# Nanobody mutations against a Macrococcus iron chaperone

The target was an iron chaperone from an unclassified Macrococcus, possibly just one domain of it, and the binder was a 115-residue nanobody.

Target sequence: MHKFDPFFDKLEDVNQLGKVQDLFEWVENTFPQLEREFKWNTPMYSDHGTFILGVSTAKAHISIAPENKTMERFKDKIEAAGYTQTAGLFKVKWKQEFDYNLLKEMIEYNIEDKKDVETFWRK

Starting nanobody: QVQLVESGGALVQPGGSLRLSCAASGFTVRNRGMRWYRQAPGKEREWVAGMAAGDGRTSYEDSVKGRFTISRDDARNTVYLQMNSLKPEDTAVYYCNVNLYRDYWGQGTQVTVSS

Structure prediction before any mutation:
């Protein structure tokens, strides 16, 4: 049983499901220390109990949420990758490719910057 | 199909060492993130160590850093956990884990550290 099964079960499009599963496998293969969290109907990853990354979907895109601090730090690289963004997340359209080098940089930043954070969210 | 088999667990005195093995079949360990977890009686399973796919970058839970080492033998398709300076609080069943669309776990190997 996969902790994200409730999320996968809502994705009826087989190509969208495959794309999301590929993203999660990449995260877990690259960062085996991250643990799955399923909170507020949203798949998330944590490190020693603190939030690192959240993923949700909409009709037109995947949303990737690395917290506001990380969004601000990587704002120009996110824009250069061709993704629209809000203060808290960026959007990858279903036909766009994931920029895995950028994702790796963001996750590495969060892991290091939050290494002493003991709460789920940044303070 | 996909199978993970842990071995090497034993009864050992504090300060001792053990090497656990996780023999994998049905996939190539180098291509996947590989993890060791442990579960003490009455406790939840906890992450201990991990090795990233490809480059083999390692990571450790704080209480085992400097004492435990995860390694990989790609030719034997096997992952190891070298455990040194063992303490009674390391007593647990140790599991290896891989995610291939879903979690796969071995049956576990018992490590008991007792004076």
């Amino acid at each position: 049983m996969h902790k994200f099964d409730p999320f996968f079960d809502k994705l009826e499009d087989v190509n969208q499901l495959g794309k999301v599963q590929d993203l999660f496998e990449w995260v877990e293969n690259t960062f085996p220390q991250l643990e799955r969290e399923f909170k507020w109907n949203t798949p998330m990853y944590s490190d020693h109990g603190t939030f690192i990354l959240g993923v949700s979907t909409a009709k037109a895109h995947i949303s990737i949420a690395p917290e506001n601090k990380t969004m601000e730090r990587f704002k120009d690289k996110i824009e250069a990758a061709g993704y629209t963004q809000t203060a808290g997340l960026f959007k990858v359209k279903w036909k766009q490719e994931f920029d895995y080098n950028l994702l790796k940089e963001m996750i590495e930043y969060n892991i290091e910057d939050k290494k002493d954070v003991e709460t789920f969210w940044r303070k | 199909q996909v199978q993970l088999v842990e071995s090497g667990g034993a009864l050992v005195q504090p300060g001792g060492s053990l090497r656990l093995s996780c023999a994998a079949s049905g996939f190539t360990v180098r291509n996947r993130g590989m993890r060791w977890y442990r579960q003490a009686p009455g406790k939840e399973r906890e992450w201990v160590a991990g090795m990233a796919a490809g480059d083999g970058r390692t990571s450790y839970e704080d209480s085992v850093k400097g004492r435990f080492t995860i390694s990989r033998d790609d030719a034997r398709n096997t992952v190891y956990l070298q455990m040194n300076s063992l303490k009674p609080e390391d007593t647990a069943v140790y599991y290896c884990n891989v995610n291939l669309y879903r979690d796969y776990w071995g049956q576990g190997t018992q490590v008991t550290v007792s004076s």

The site ran along a target helix bearing Q21, E25, E28, N29 and T30, through a loop at P32 and Q33, to R36 on a strand. Numbering is sequential along each chain and follows no antibody scheme.

All structures and binding effects here are a model's predictions, presumably reasonable but not measured. Each variant was made from and compared with the parent, the best design up to that point.

## N31L

The binder's N31, in CDR1, only grazed the target's N29. The mutation was predicted to weaken affinity, and it was dropped. The model could not place the variant confidently, and so marginal a contact does not explain the loss.

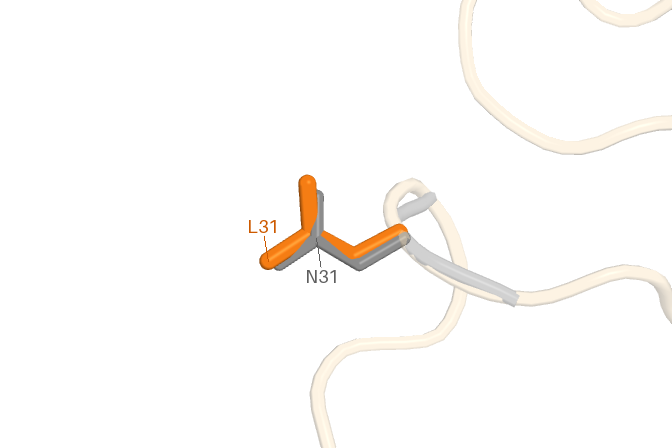
N31L laid onto the parent's pose, with the old side chain gray and the new one orange; target residues, blue in the close-ups, are too distant to be drawn here. Only one of the repeated predictions is pictured each time, with dashes for its possible hydrogen bonds; some don't hold up in repeat predictions, and the text doesn't count them.

## G33F

The binder's G33, also in CDR1, hydrogen-bonded through its backbone to the target's N29. In the G33F variant, predicted recognition was poorer, so glycine stayed. No reliable pose emerged. A backbone this close to the target may leave no room for an aromatic ring.

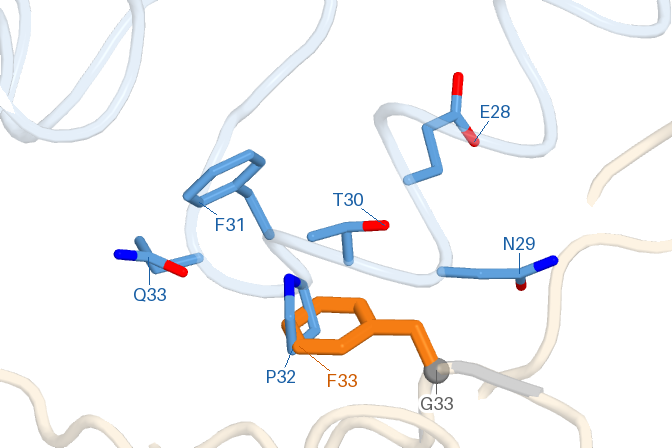
G33F laid onto the parent's pose, beside target residues E28 through Q33.

## R32K

The binder's R32, in CDR1, formed a salt bridge with the target's E25. Modelled engagement strengthened with lysine, and this variant became the parent. K32 made the same bridge, so the contacts do not explain the gain, though the smaller charged group may have fitted more easily.

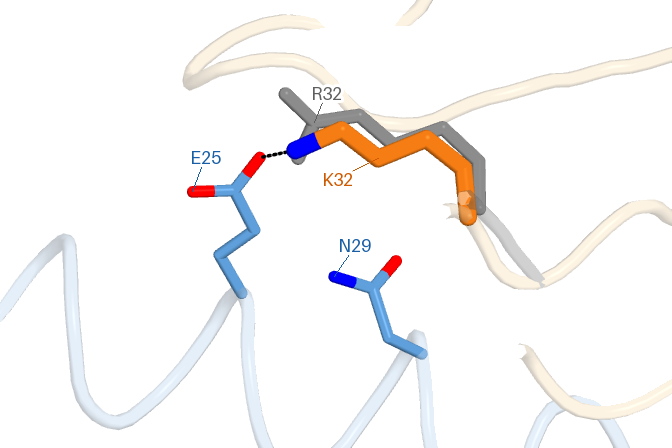
R32K with the target's E25 and N29.

## A52V

In CDR2, the binder's A52 rested against the target's T30 and P32. The binder carrying A52V fell far below the parent in predicted binding and was set aside. Its placement was uncertain. Valine's two extra methyl groups probably crowded a spot where alanine already met the target.

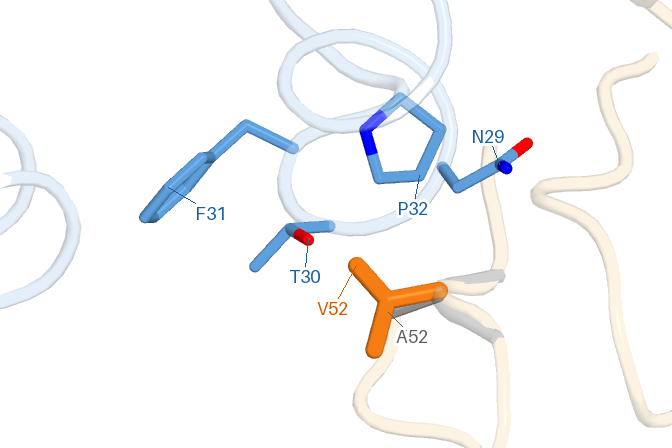
A52V laid onto the parent's pose, near the target's N29, T30, F31 and P32.

## N99Y

The binder's N99, in CDR3, lay against the target's E28 and hydrogen-bonded to it. For predicted binding, N99Y was beneficial, and it was carried forward.

Y99 reached the target's H2 with a hydrogen bond and packed against H2, E25, E28 and R36. A close approach of like charges, between the binder's D103 and the target's E28, also disappeared. The broader contact probably helped, since a flat ring can lie across the carbon stems of charged side chains while its hydroxyl finds a polar partner.

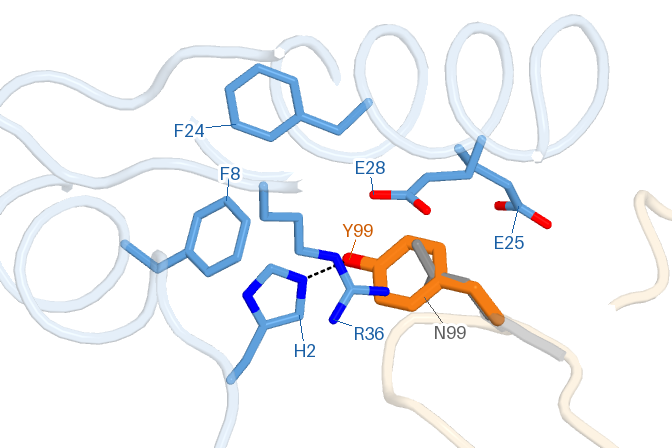
N99Y among the target's H2, F8, F24, E25, E28 and R36.

## G33S

Serine replaced the binder's G33, whose backbone still bonded to the target's N29. Recognition was expected to deteriorate sharply, and the mutation was not kept. The model found no convincing complex, suggesting that even a small polar side chain was too much here.

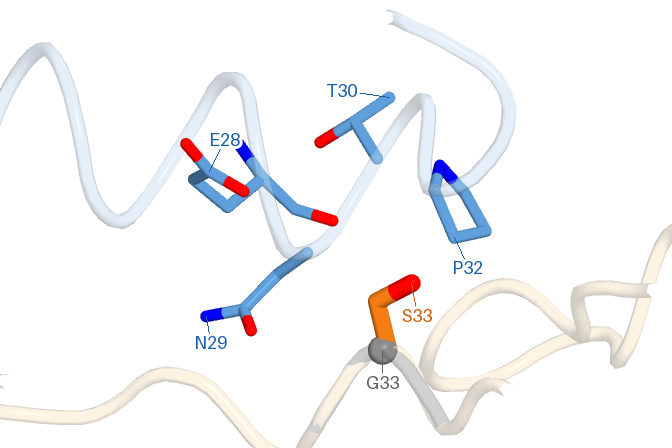
G33S laid onto the parent's pose, near the target's E28, N29, T30 and P32.

## G33V

This variant put valine at the same backbone contact between the binder's G33 and the target's N29. Predicted affinity fell steeply, and glycine again remained. There was no dependable pose. Aromatic, polar and branched replacements had all lost ground, pointing to a lack of space or to a backbone shape that glycine adopts most readily.

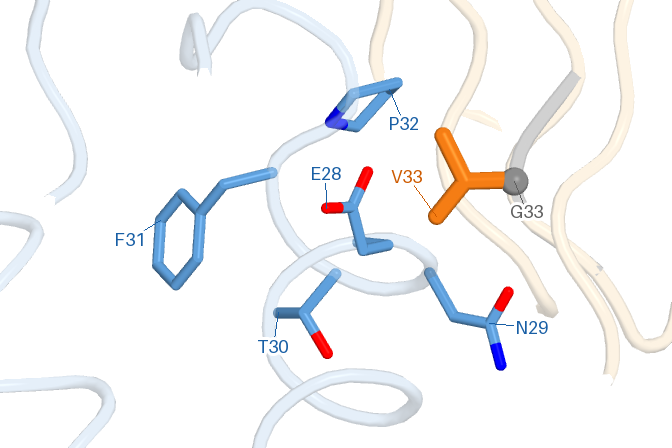
G33V laid onto the parent's pose, beside target residues E28 through P32.

## R35K

The binder's R35, at the end of CDR1, formed a salt bridge with the target's E28, hydrogen-bonded to the backbone of E28 and P32, and packed on P32. In the R35K variant, computed recognition was essentially intact, and the parent kept arginine.

K35 retained the bridge and the packing, but lost the backbone bonds and sat near the target's positively charged R36. The charge pairing and packing therefore seemed to matter more than those hydrogen bonds.

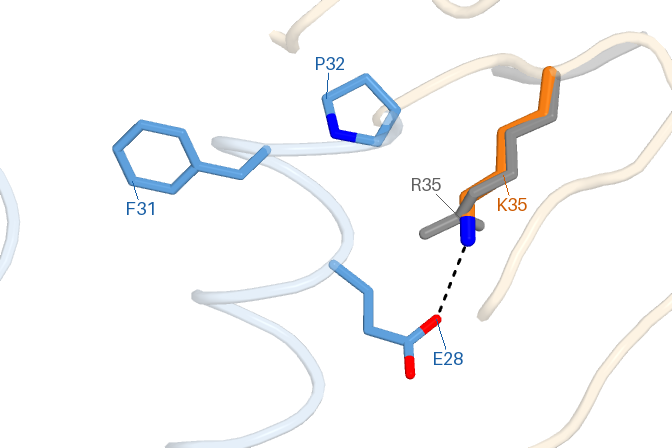
R35K with the target's E28, F31 and P32.

## L100A

The binder's L100, in CDR3, made only glancing contact with the target's E25. Predicted engagement increased with alanine, making this the new parent. A100 touched E25 just as lightly, so the contacts offer no explanation. Removing a largely unused hydrophobic side chain may have helped the loop settle.

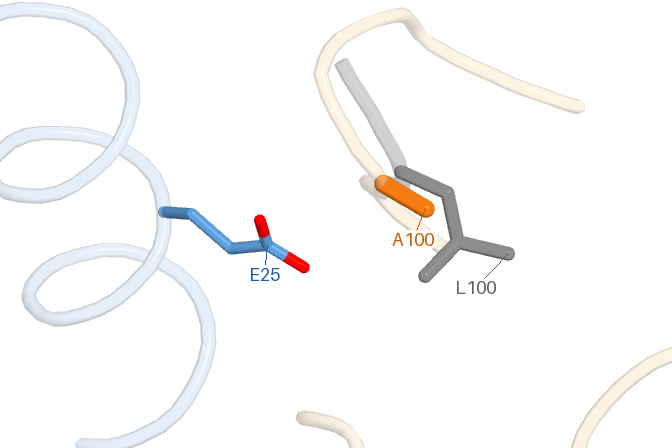
L100A beside the target's E25.

## Y99N

This mutation restored asparagine in place of the binder's Y99, which hydrogen-bonded to the target's H2 and packed on H2, E25 and E28. The variant underperformed the parent by a wide margin in modelled binding, so tyrosine stayed. N99 made only a hydrogen bond to E28, supporting the idea that tyrosine's reach and surface mattered.

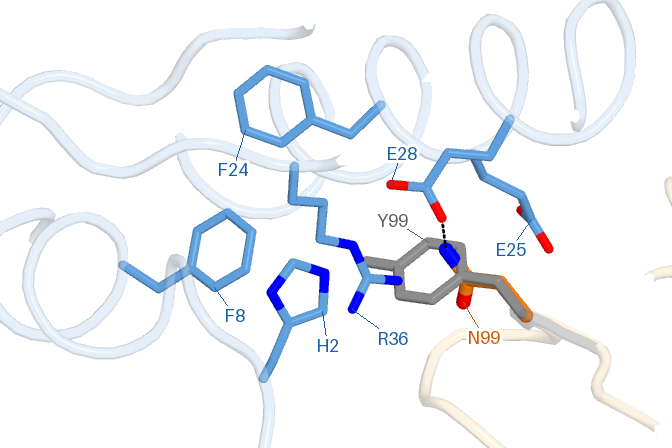
Y99N among the target's H2, F8, F24, E25, E28 and R36.

## A100K

Lysine replaced the binder's A100, which just brushed the target's E25. For predicted binding, the change was about neutral, and alanine was retained. K100 also skimmed E25 without forming a salt bridge, so a nearby opposite charge was apparently not enough. Because this long side chain was tolerated, size alone was unlikely to explain alanine's advantage over leucine.

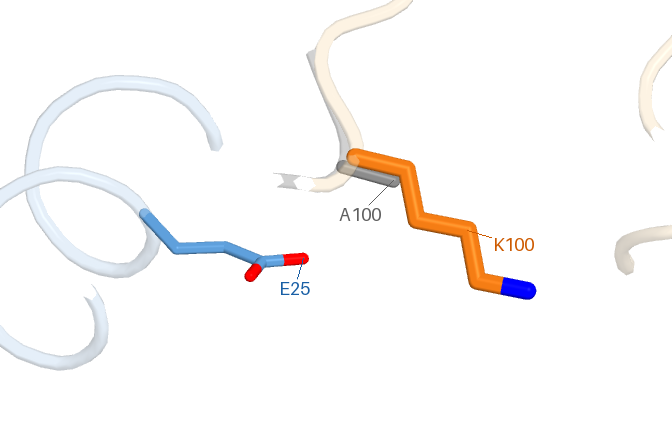
A100K beside the target's E25.

## K32Q

Glutamine replaced the binder's K32, the salt-bridge partner of the target's E25. Recognition was predicted to decline, and lysine stayed. Q32 hydrogen-bonded to the target's N29 instead. That neutral bond apparently could not replace the charge pairing that both arginine and lysine had supplied.

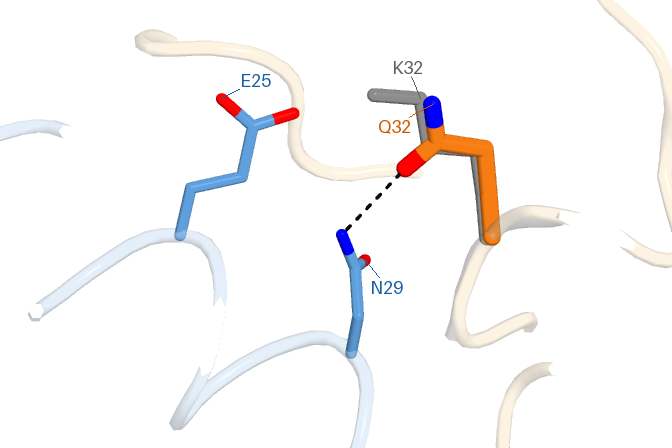
K32Q with the target's E25 and N29.

## R35Q

Glutamine next replaced the binder's R35, which packed against the target's E28 and P32, bonded to their backbone and paired with the charge of E28. Computed affinity dropped greatly, and the variant was discarded. Its pose was too uncertain to interpret. Since lysine had been tolerated, the likely cause was loss of positive charge, perhaps together with shorter reach.

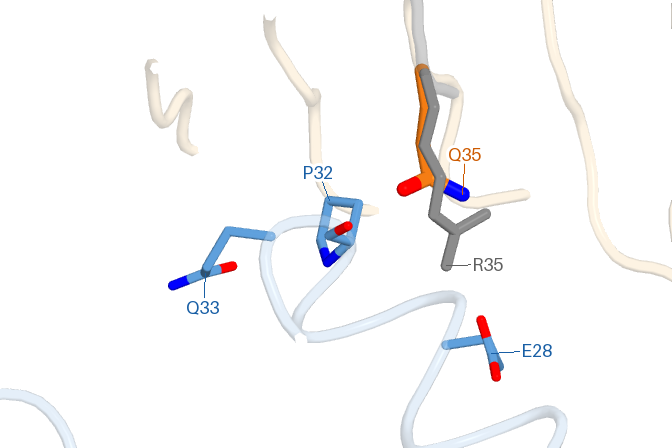
R35Q with the target's E28, P32 and Q33.

## Y101V

The binder's Y101, in CDR3, packed on the target's Q21 and E25 and hydrogen-bonded to D22. With valine, predicted recognition was about the same, and the parent was unchanged. V101 kept only a faint contact with E25. The tyrosine's contacts thus seemed to contribute little overall, despite looking substantial.

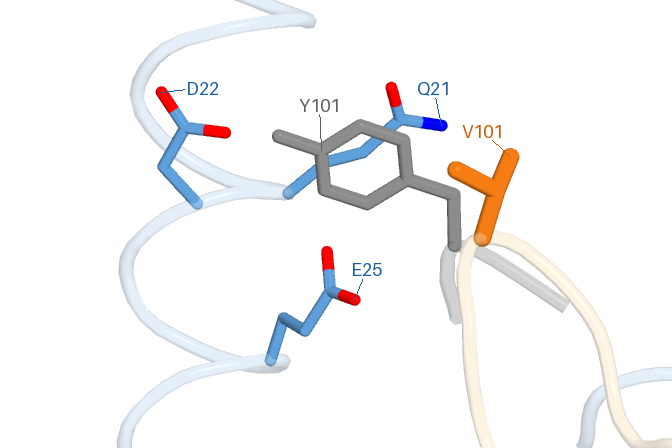
Y101V with the target's Q21, D22 and E25.

## Y99D

Aspartate replaced the binder's Y99, which spanned the target's H2, E25 and E28. Modelled engagement faded markedly, and the mutation was rejected. No trustworthy pose was obtained. Besides removing the ring, aspartate would bring a negative charge near two target glutamates, which probably repelled it.

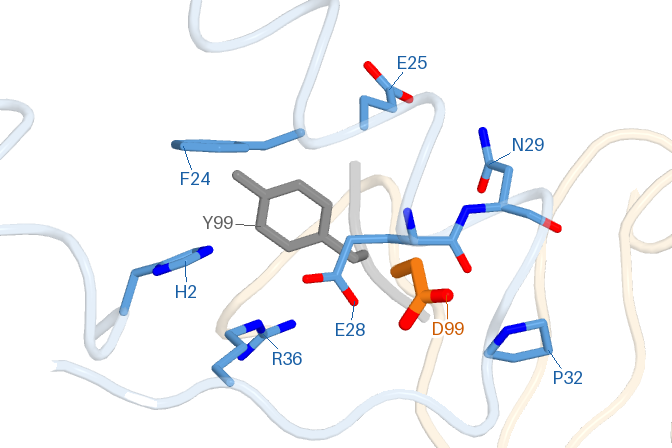
Y99D laid onto the parent's pose, with target residues including H2, E25, E28 and R36.

## Y99L

Leucine was tried in place of the binder's Y99, with its hydrogen bond to the target's H2 and packing on H2, E25 and E28. This binder fell well short of the parent in predicted binding, and tyrosine remained.

L99 packed on the target's E28 and R36 but missed H2. The binder's R35 also lost its salt bridge to E28, and Y101 its packing on E25. Hydrophobic bulk alone seemed insufficient, although no variant separated the value of tyrosine's ring from that of its hydroxyl.

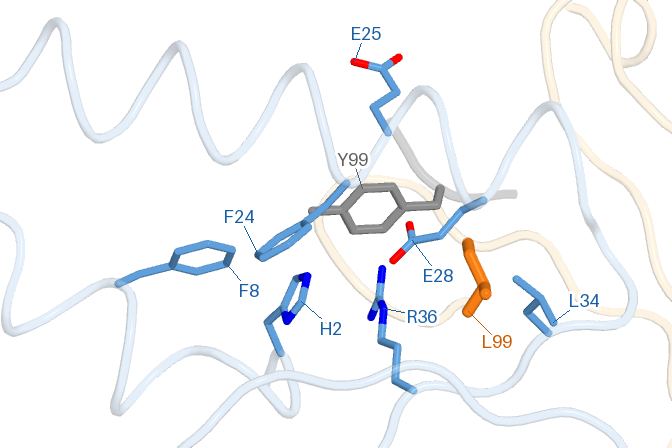
Y99L with target residues including H2, F24, E25, E28 and R36.

## The resulting design

The best design carried R32K, N99Y and L100A. It was predicted to bind far better than the starting nanobody, with a confidently modelled interface.

Final sequence: QVQLVESGGALVQPGGSLRLSCAASGFTVRNKGMRWYRQAPGKEREWVAGMAAGDGRTSYEDSVKGRFTISRDDARNTVYLQMNSLKPEDTAVYYCNVYAYRDYWGQGTQVTVSS

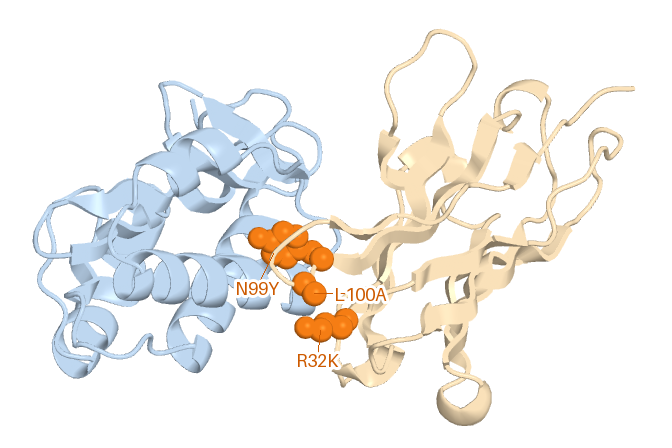
The whole final complex, with the target pale blue, the binder pale orange and the side chains that differ from the start as orange spheres.

## What the target wants from a binder

The predictions favored positive charges facing the target's two helix glutamates. Binder position 32 paired with E25, where lysine was preferred to arginine, and position 35 paired with E28, where either served. They also favored tyrosine at binder position 99, lying across E25 and E28 and bonding to the target's H2.

Where the binder approached the target's N29, T30 and P32, the predictions favored small residues: glycine at 33 and alanine at 52. Binder positions 100 and 101 were more permissive, with alanine or lysine doing better than leucine at 100, and valine about matching tyrosine at 101.

Other modelled contacts went untested. The binder's W47 and S59 packed on the target's Q33, A53 bonded backbone to backbone with N29, R57 bonded to the backbone of T30, and D103 paired with R36.

The binder changes to avoid, according to these predictions, were added bulk at 33 or 52, loss of positive charge at 32 or 35, leucine at 31, and asparagine, aspartate or leucine at 99.